Client: One valine stands out in this site, offering its backbone to a binder strand and its side chain to a binder helix. The target is an FKBP-type peptidyl-prolyl cis-trans isomerase from Pseudoalteromonas: MVINQRIMLADGSVIADSYKAGMPEVFALAEAIEGLREGILLMTVGSRYEFVIPPELAWGRKGNGGKIGANAVLHFDVRLIRLA

The starting minibinder is: GSEEEELEEEALENPISEPEEFERKVREALSRMSFEEVKRHVPAIVRGPDGVYYVRIGGVVLAALRVDSEEERERMIRIVMRALEEYLRRKRQ

Folding the sequences together gives this model.
């Protein structure tokens, strides 16, 4: 599938933004974090949703070793461009 | 179903623009939910007509937001994020 996404932490810091980069992301749904997979299943092509994803459906208590800390709630702004 | 459609229609008719009222609704909705419901129905914000946003928690439209700016919209989003953080903190105890 092809999407645009912007990822924000609770403090307002943006850790990824494919809209600003001008490069939609291509990946398999199975490779997405669980919270994003659940969210995308609610969408239709061309739609834009924003999700608030609990850490249990993302990087959990450990975080990702980088900008995403322990028990981080994430905001995803997602536009579904294509399914295949 | 039809119950979800009725709640969505009601939310559209009564949009929330005050942060305190929105925060109360979000926290009340989360307090009624099990963690499994939260996992199964990731909180979502969907753009509706006329600059109104629907907030869905637990698979149900909780509220409609009327916002006049991107800054105000981001403030409302962060209210949901903080409420979810507090909810999860309590469930982990």
């Amino acid at each position: 599938m092809v999407i645009n996404q912007r990822i924000m932490l609770a403090d307002g810091s943006v850790i990824a933004d494919s809209y600003k980069a001008g490069m939609p992301e291509v990946f398999a749904l199975a490779e997405a974090i669980e919270g994003l997979r659940e969210g995308i299943l609610l969408m239709t092509v061309g739609s834009r949703y924003e999700f608030v994803i609990p850490p249990e459906l993302a990087w959990g208590r450990k975080g990702n070793g980088g900008k995403i800390g322990a028990n981080a709630v994430l905001h995803f702004d997602v536009r579904l461009i294509r399914l295949a | 179903g039809s119950e979800e459609e009725e709640l969505e229609e009601e939310a559209l008719e009564n949009p929330i623009s005050e942060p305190e009222e929105f925060e109360r609704k979000v926290r009340e909705a989360l307090s009624r939910m099990s963690f499994e419901e939260v996992k199964r129905h990731v909180p979502a914000i969907v753009r509706g007509p006329d600059g109104v946003y629907y907030v869905r928690i637990g698979g149900v439209v909780l509220a409609a937001l009327r916002v006049d700016s991107e800054e105000e919209r981001e403030r409302m989003i962060r209210i949901v994020m903080r409420a979810l953080e507090e909810y999860l903190r309590r469930k982990r105890q």

Consultant: That is the target's Val52. I flag target residues as such; the rest are the binder's. Every structure and outcome here is a computed prediction, plausible but unverified by measurement.

Client: Are valine in place of Ile77 and glycine in place of Met81 likely to harm binding?

Consultant: Yes, the predicted harm is large. From helix 4, Met81 fills a mostly hydrophobic patch including target Met8, Val52, Val73 and His75. Glycine leaves it nearly empty and may loosen the helix, while Val77 loses target Met8.

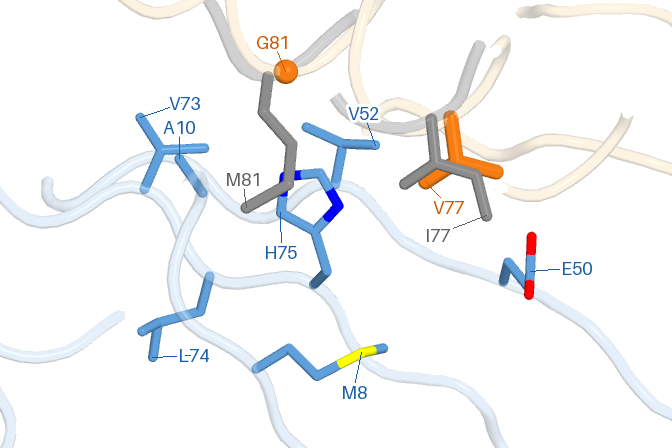
Glycine in place of Met81 and valine in place of Ile77 (old gray, new orange), with target Met8, Val52 and His75 (blue). Only one of the repeated predictions is pictured each time, with dashes for its possible hydrogen bonds; the text goes by what most predictions agree on, which may be fewer bonds.

Client: With alanine in place of Arg40, leucine in place of Arg78, glutamate in place of Leu84 and asparagine in place of Arg92, is binding more or less avid?

Consultant: Far less, by prediction. Glu84 brings charge to a nonpolar surface and loses target Val52 and Val73. Asn92 gives up the salt bridge to target Glu56. Either could contribute.

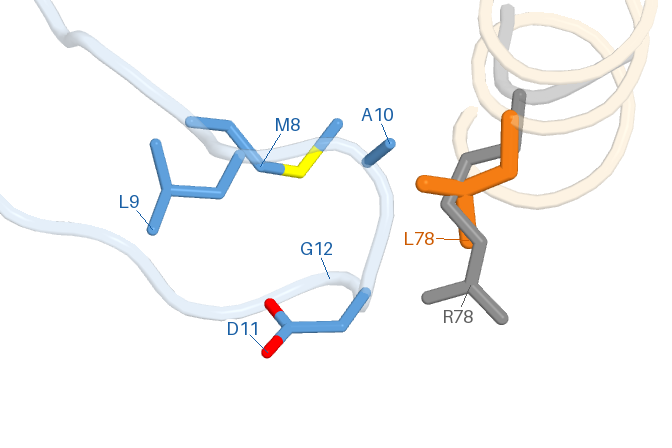
Leucine in place of Arg78, near target Met8 and Ala10.

Client: True or false: aspartate in place of Ile77 and asparagine in place of Arg92 weaken binding.

Consultant: True, predicted binding falls sharply. Ile77 normally covers target Met8 and His75, and burying charge there may be costly. But this variant cannot be placed reliably, so its contacts are unknown.

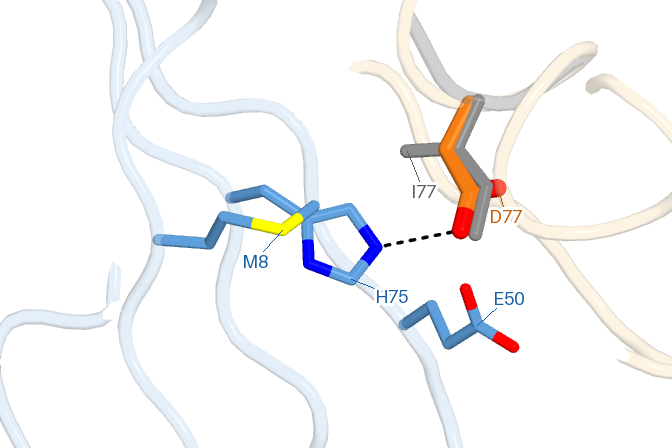
Aspartate in place of Ile77, near target Met8 and His75.

Client: Are methionine in place of Phe35, leucine in place of Pro43, asparagine in place of Arg73 and isoleucine in place of Val80 tolerated?

Consultant: Yes, predicted affinity even improves, making this variant the incumbent, the design we build on. Leu43 keeps the backbone hydrogen bond to target Val52 and probably suits strand 1 better than proline. Ile80 still meets that valine, and Asn73 trades a salt bridge with target Glu50 for a hydrogen bond. No mutation earns sole credit.

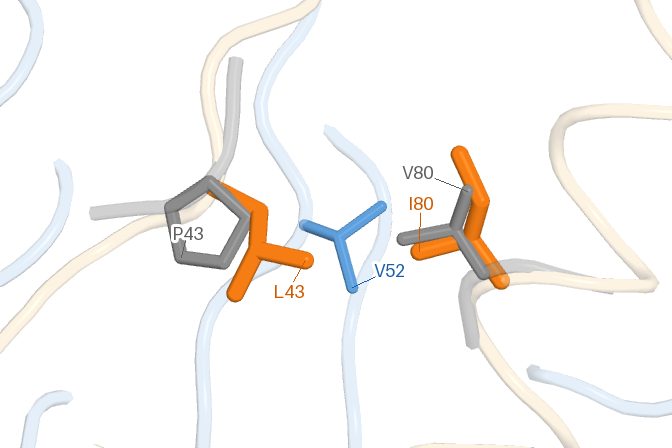
Leucine in place of Pro43 and isoleucine in place of Val80, beside target Val52.

Client: Are serine in place of Lys39, arginine in place of His41 and valine in place of Ile80 likely to hurt?

Consultant: No, they are predicted to be about neutral, so the incumbent stays. Ser39 still touches target Glu56, Val80 still meets target Val52, and position 41 remains peripheral.

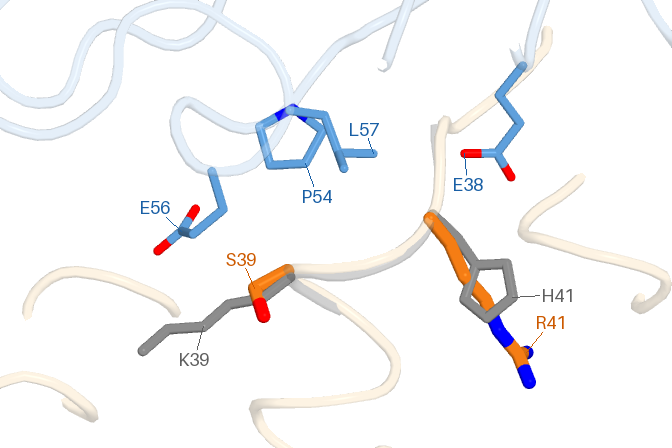
Serine in place of Lys39 and arginine in place of His41, near target Glu56 and Leu57.

Client: Do arginine in place of Lys39, alanine in place of Val46 and tyrosine in place of Arg82 tighten or loosen binding?

Consultant: They loosen modelled binding. Ala46 offers target Tyr49 less surface, and Glu74 loses its salt bridge to target Arg6, perhaps outweighing Tyr82's new hydrogen bond to target Ala10.

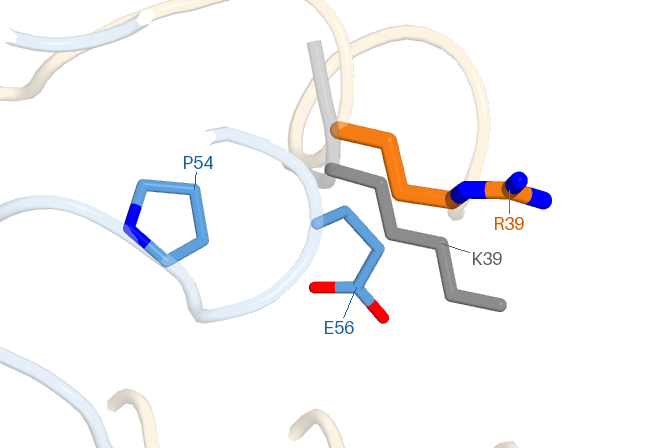
Arginine in place of Lys39, near target Pro54 and Glu56.

Client: True or false: with arginine in place of Lys39 and histidine in place of Leu84, binding falls below the incumbent's.

Consultant: True, far below, as computed. Position 39 keeps its contact, while His84 exchanges target Val73 for target Val52. A polar ring probably fits this greasy surface poorly.

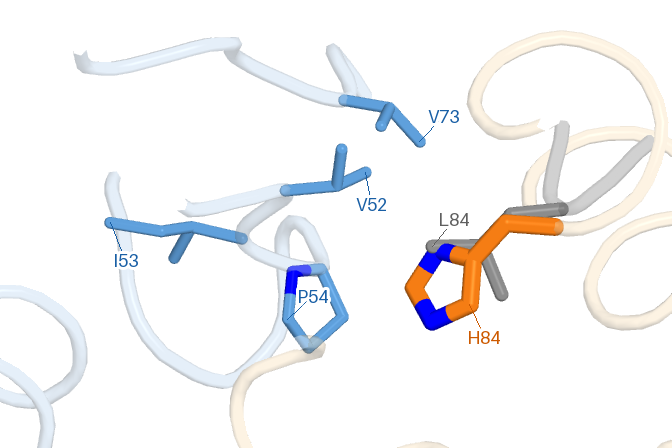
Histidine in place of Leu84, among target Val52, Pro54 and Val73.

Client: Does affinity survive valine in place of Pro15, serine in place of Lys39 and valine in place of Ile45?

Consultant: Yes, predicted affinity is about unchanged, and the incumbent stays. Position 15 makes no lasting target contact, and Val45 retains the backbone hydrogen bond to target Glu50, which needs no particular side chain.

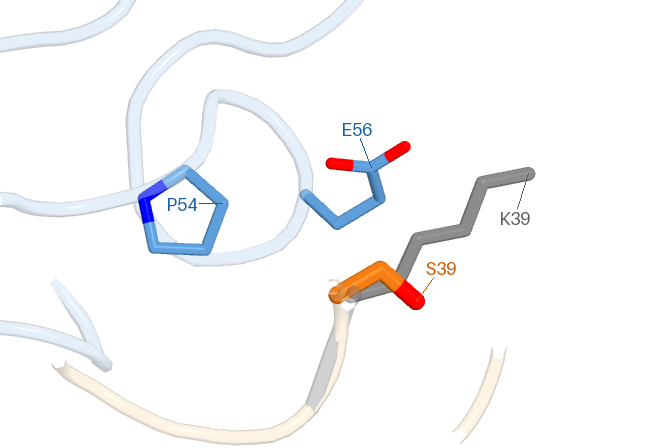
Serine in place of Lys39, near target Pro54 and Glu56.

Client: Should I expect harm from leucine in place of His41, glycine in place of Ala44 and valine in place of Leu88?

Consultant: Yes, harm is predicted. Gly44 lacks the methyl that rests on target Phe51 and may make strand 1 floppier. The shorter Val88 no longer reaches target Pro55.

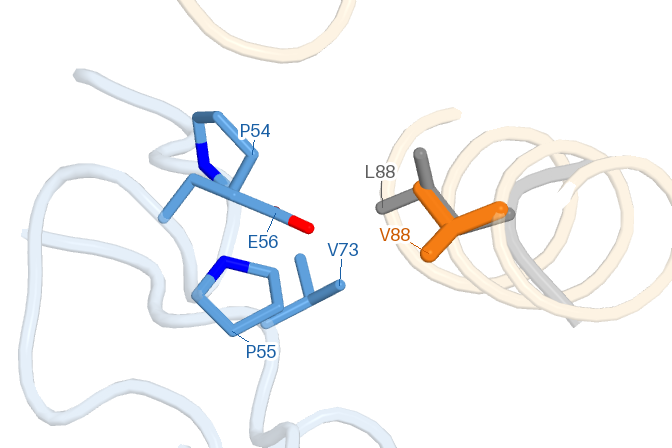
Valine in place of Leu88, near target Pro55 and Glu56.

Client: After glycine in place of His41 and isoleucine in place of Val42, does the binder hold more or less avidly?

Consultant: Less avidly, the prediction says. Loop position 42 shifts from target Ile53 to target Glu38 and Phe51, and Glu74's salt bridge to target Arg6 disappears. Glycine may also slacken the loop.

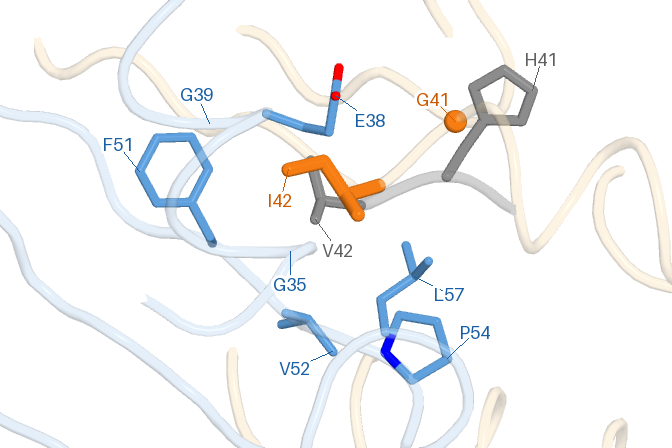
Isoleucine in place of Val42 and glycine in place of His41, near target Glu38 and Phe51.

Client: True or false: leucine in place of Ile45, alanine in place of Ile80, glutamine in place of Glu85 and valine in place of Leu88 weaken binding.

Consultant: True, modelled binding weakens. Positions 45 and 85 keep their contacts, but Ala80 only grazes target Val52, as Val88 does target Pro55. Thinner packing along helix 4 is the likely cost.

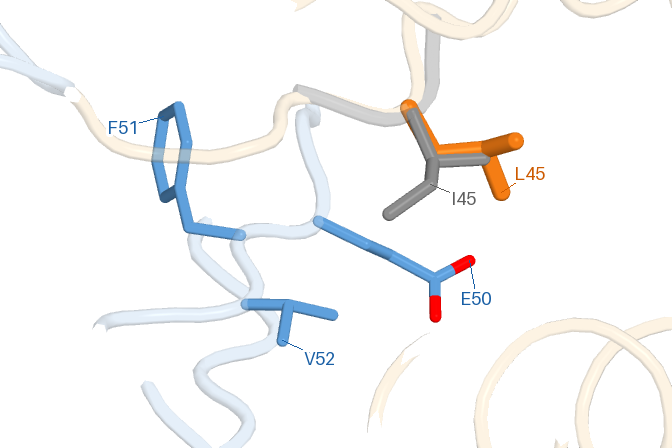
Leucine in place of Ile45, beside target Glu50 and Val52.

Client: Are phenylalanine in place of Met35, serine in place of Lys39 and valine in place of Ala44 tolerated?

Consultant: Yes, and predicted affinity rises, so this becomes the incumbent. Val44 reaches target Tyr49 as well as target Phe51, and its branched shape suits a strand. That is a plausible cause, since the helix 3 mutations alter their own contacts little, but it isn't isolated.

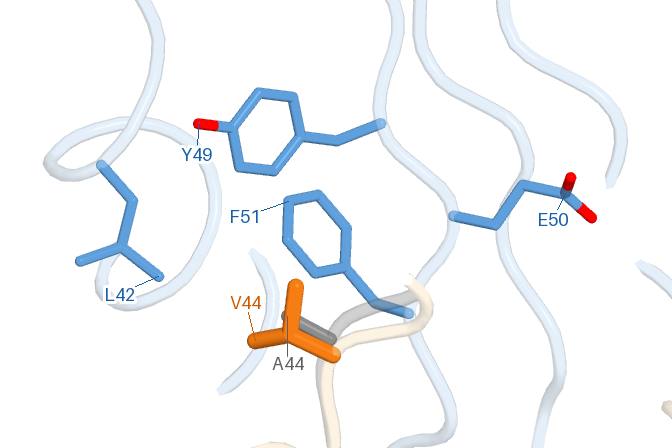
Valine in place of Ala44, beside target Tyr49 and Phe51.

Client: Are tyrosine in place of Ser39, histidine in place of Val42 and phenylalanine in place of Leu43 likely to be harmful?

Consultant: Yes, computed binding declines. His42 still lies against target Glu38, Phe51 and Ile53, but loses the backbone hydrogen bond to that glutamate. The other mutated positions keep their partners, so the explanation is tentative.

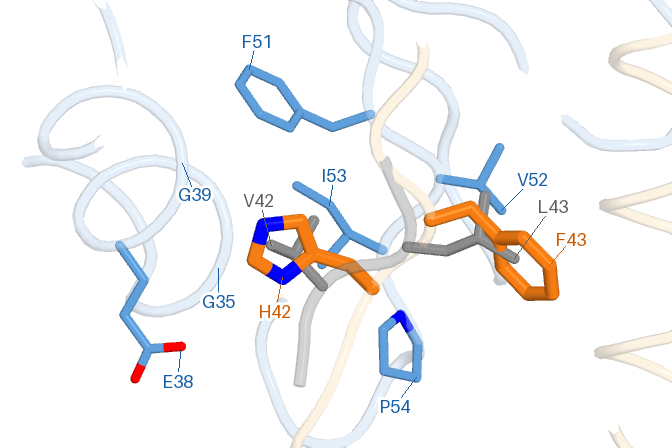
Histidine in place of Val42 and phenylalanine in place of Leu43, near target Glu38, Phe51 and Val52.

Client: With arginine in place of Ile45 and phenylalanine in place of Met81, is binding stronger or weaker?

Consultant: Much weaker, by prediction, though the contacts hardly show why. Arg45 takes over Arg47's salt bridge to target Glu50, and Phe81 touches everything methionine does. Perhaps a rigid ring fits that patch less comfortably than a flexible chain.

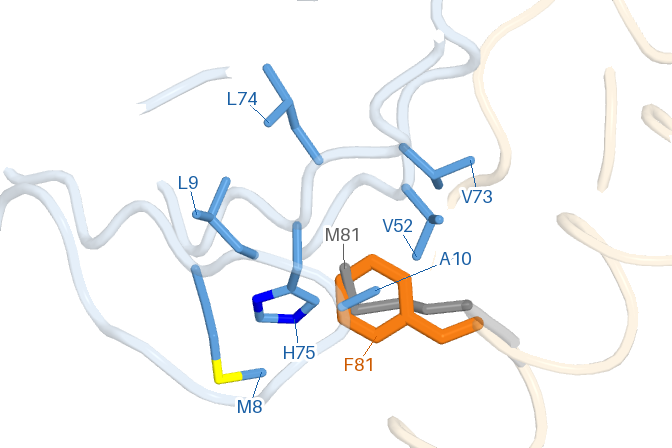
Phenylalanine in place of Met81, among target Met8, Val52, Val73 and His75.

Client: True or false: tyrosine in place of Phe35, glutamine in place of Ser39 and asparagine in place of Val44 reduce affinity.

Consultant: True, expected affinity drops. Asn44 keeps target Phe51 but swaps target Tyr49 for target Leu42. A polar amide is probably a poorer partner for these hydrophobic side chains.

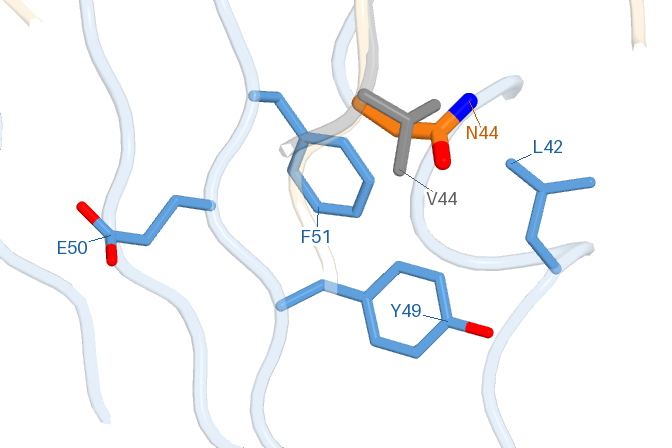
Asparagine in place of Val44, near target Leu42, Tyr49 and Phe51.

Client: Can the binder take isoleucine in place of Val38 and lysine in place of Arg78 without loss?

Consultant: No, it loses predicted affinity. Position 38 stays marginal, while Lys78 leaves the target's Asp11 and Gly12 loop for target Met8. Arg47 also loses its salt bridge to target Glu50. Conserving charge apparently isn't enough.

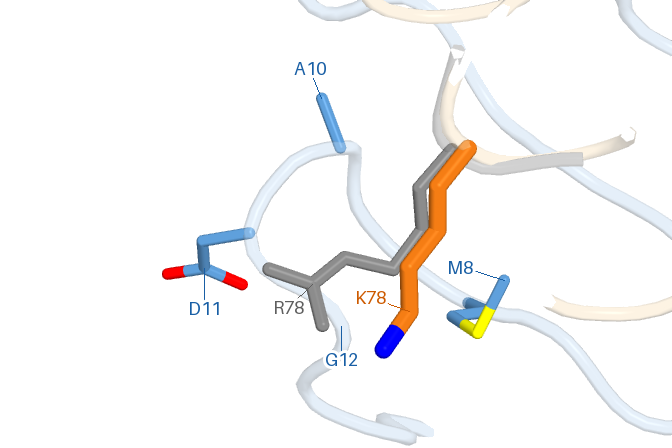
Lysine in place of Arg78, near target Met8, Asp11 and Gly12.

Client: Are arginine in place of Asn73 and valine in place of Ile80 likely to hurt binding?

Consultant: No, they are predicted to help, and this variant becomes the incumbent. Asn73 by now only brushes target Glu50, whereas the longer, positive arginine restores the salt bridge. That seems the likelier cause, since Val80 eases away from target Val52.

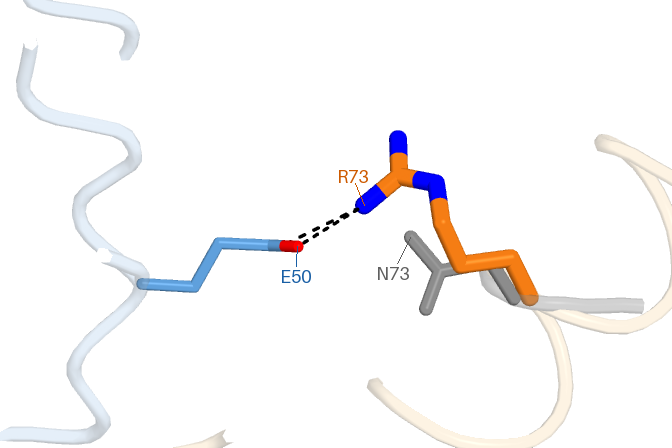
Arginine in place of Asn73, beside target Glu50.

Client: Do arginine in place of Phe35, asparagine in place of Ser39 and histidine in place of Leu43 make binding more or less avid?

Consultant: Far less avid, as modelled. His43 keeps the backbone bond to target Val52 but loses leucine's packing against it. Arg40 also lets go of target Glu34 and Glu56. Both losses may matter.

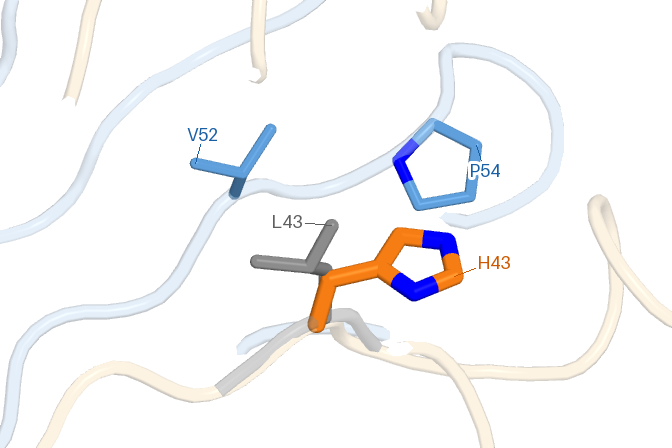
Histidine in place of Leu43, near target Val52 and Pro54.

Client: True or false: phenylalanine in place of Leu43, glutamine in place of Ile77, tyrosine in place of Arg78 and glutamate in place of Arg92 weaken binding.

Consultant: True, the predicted loss is large. Gln77 hydrogen-bonds to target His75 but abandons target Met8, and Tyr78 leaves target Gly12. Glu92 loses the salt bridge to target Glu56 and may repel it instead.

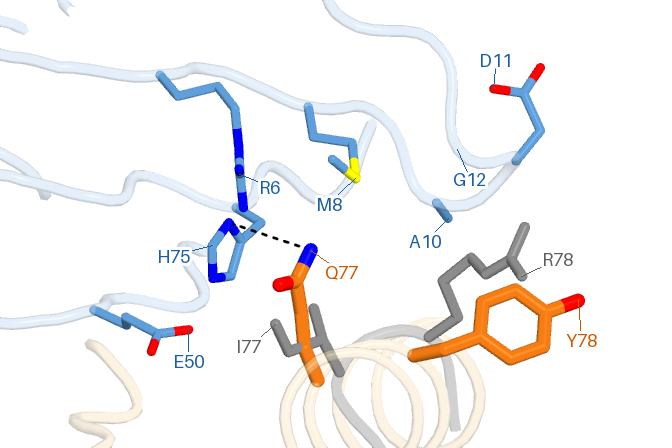
Glutamine in place of Ile77 and tyrosine in place of Arg78, near target Met8, Ala10 and His75.

Client: Which design comes out best?

Consultant: The variant that restores Arg73 and Val80: GSEEEELEEEALENPISEPEEFERKVREALSRMSFEEVSRHVLVIVRGPDGVYYVRIGGVVLAALRVDSEEERERMIRIVMRALEEYLRRKRQ

Its net mutations are serine in place of Lys39, leucine in place of Pro43 and valine in place of Ala44. It is predicted to bind far better than the start, with a confidently modelled interface.

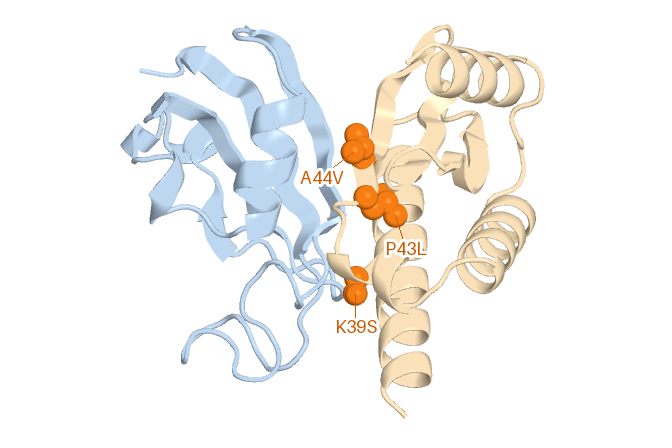
The final complex, with the target pale blue, the binder pale orange and side chains that differ from the start as orange spheres.

Client: So what does this target want from a binder?

Consultant: The predictions favor a strand whose positions 43 and 45 pair with the backbone of target Val52 and Glu50, with leucine at 43, and valine at 44 against target Tyr49 and Phe51. Alongside it they favor a nonpolar helix face: flexible Met81 in the central patch, flanked by Ile77, Leu84 and Leu88. At the rim, Arg73, Arg92 and Arg40 complement target Glu50, Glu56 and Glu34, and Arg78 meets the loop at target Gly12. They disfavor glycine at 44 or 81, an aromatic ring at 81, polar residues at 43, 44, 77 or 84, and losing Arg92, though each of those lessons comes from mutations made in combination.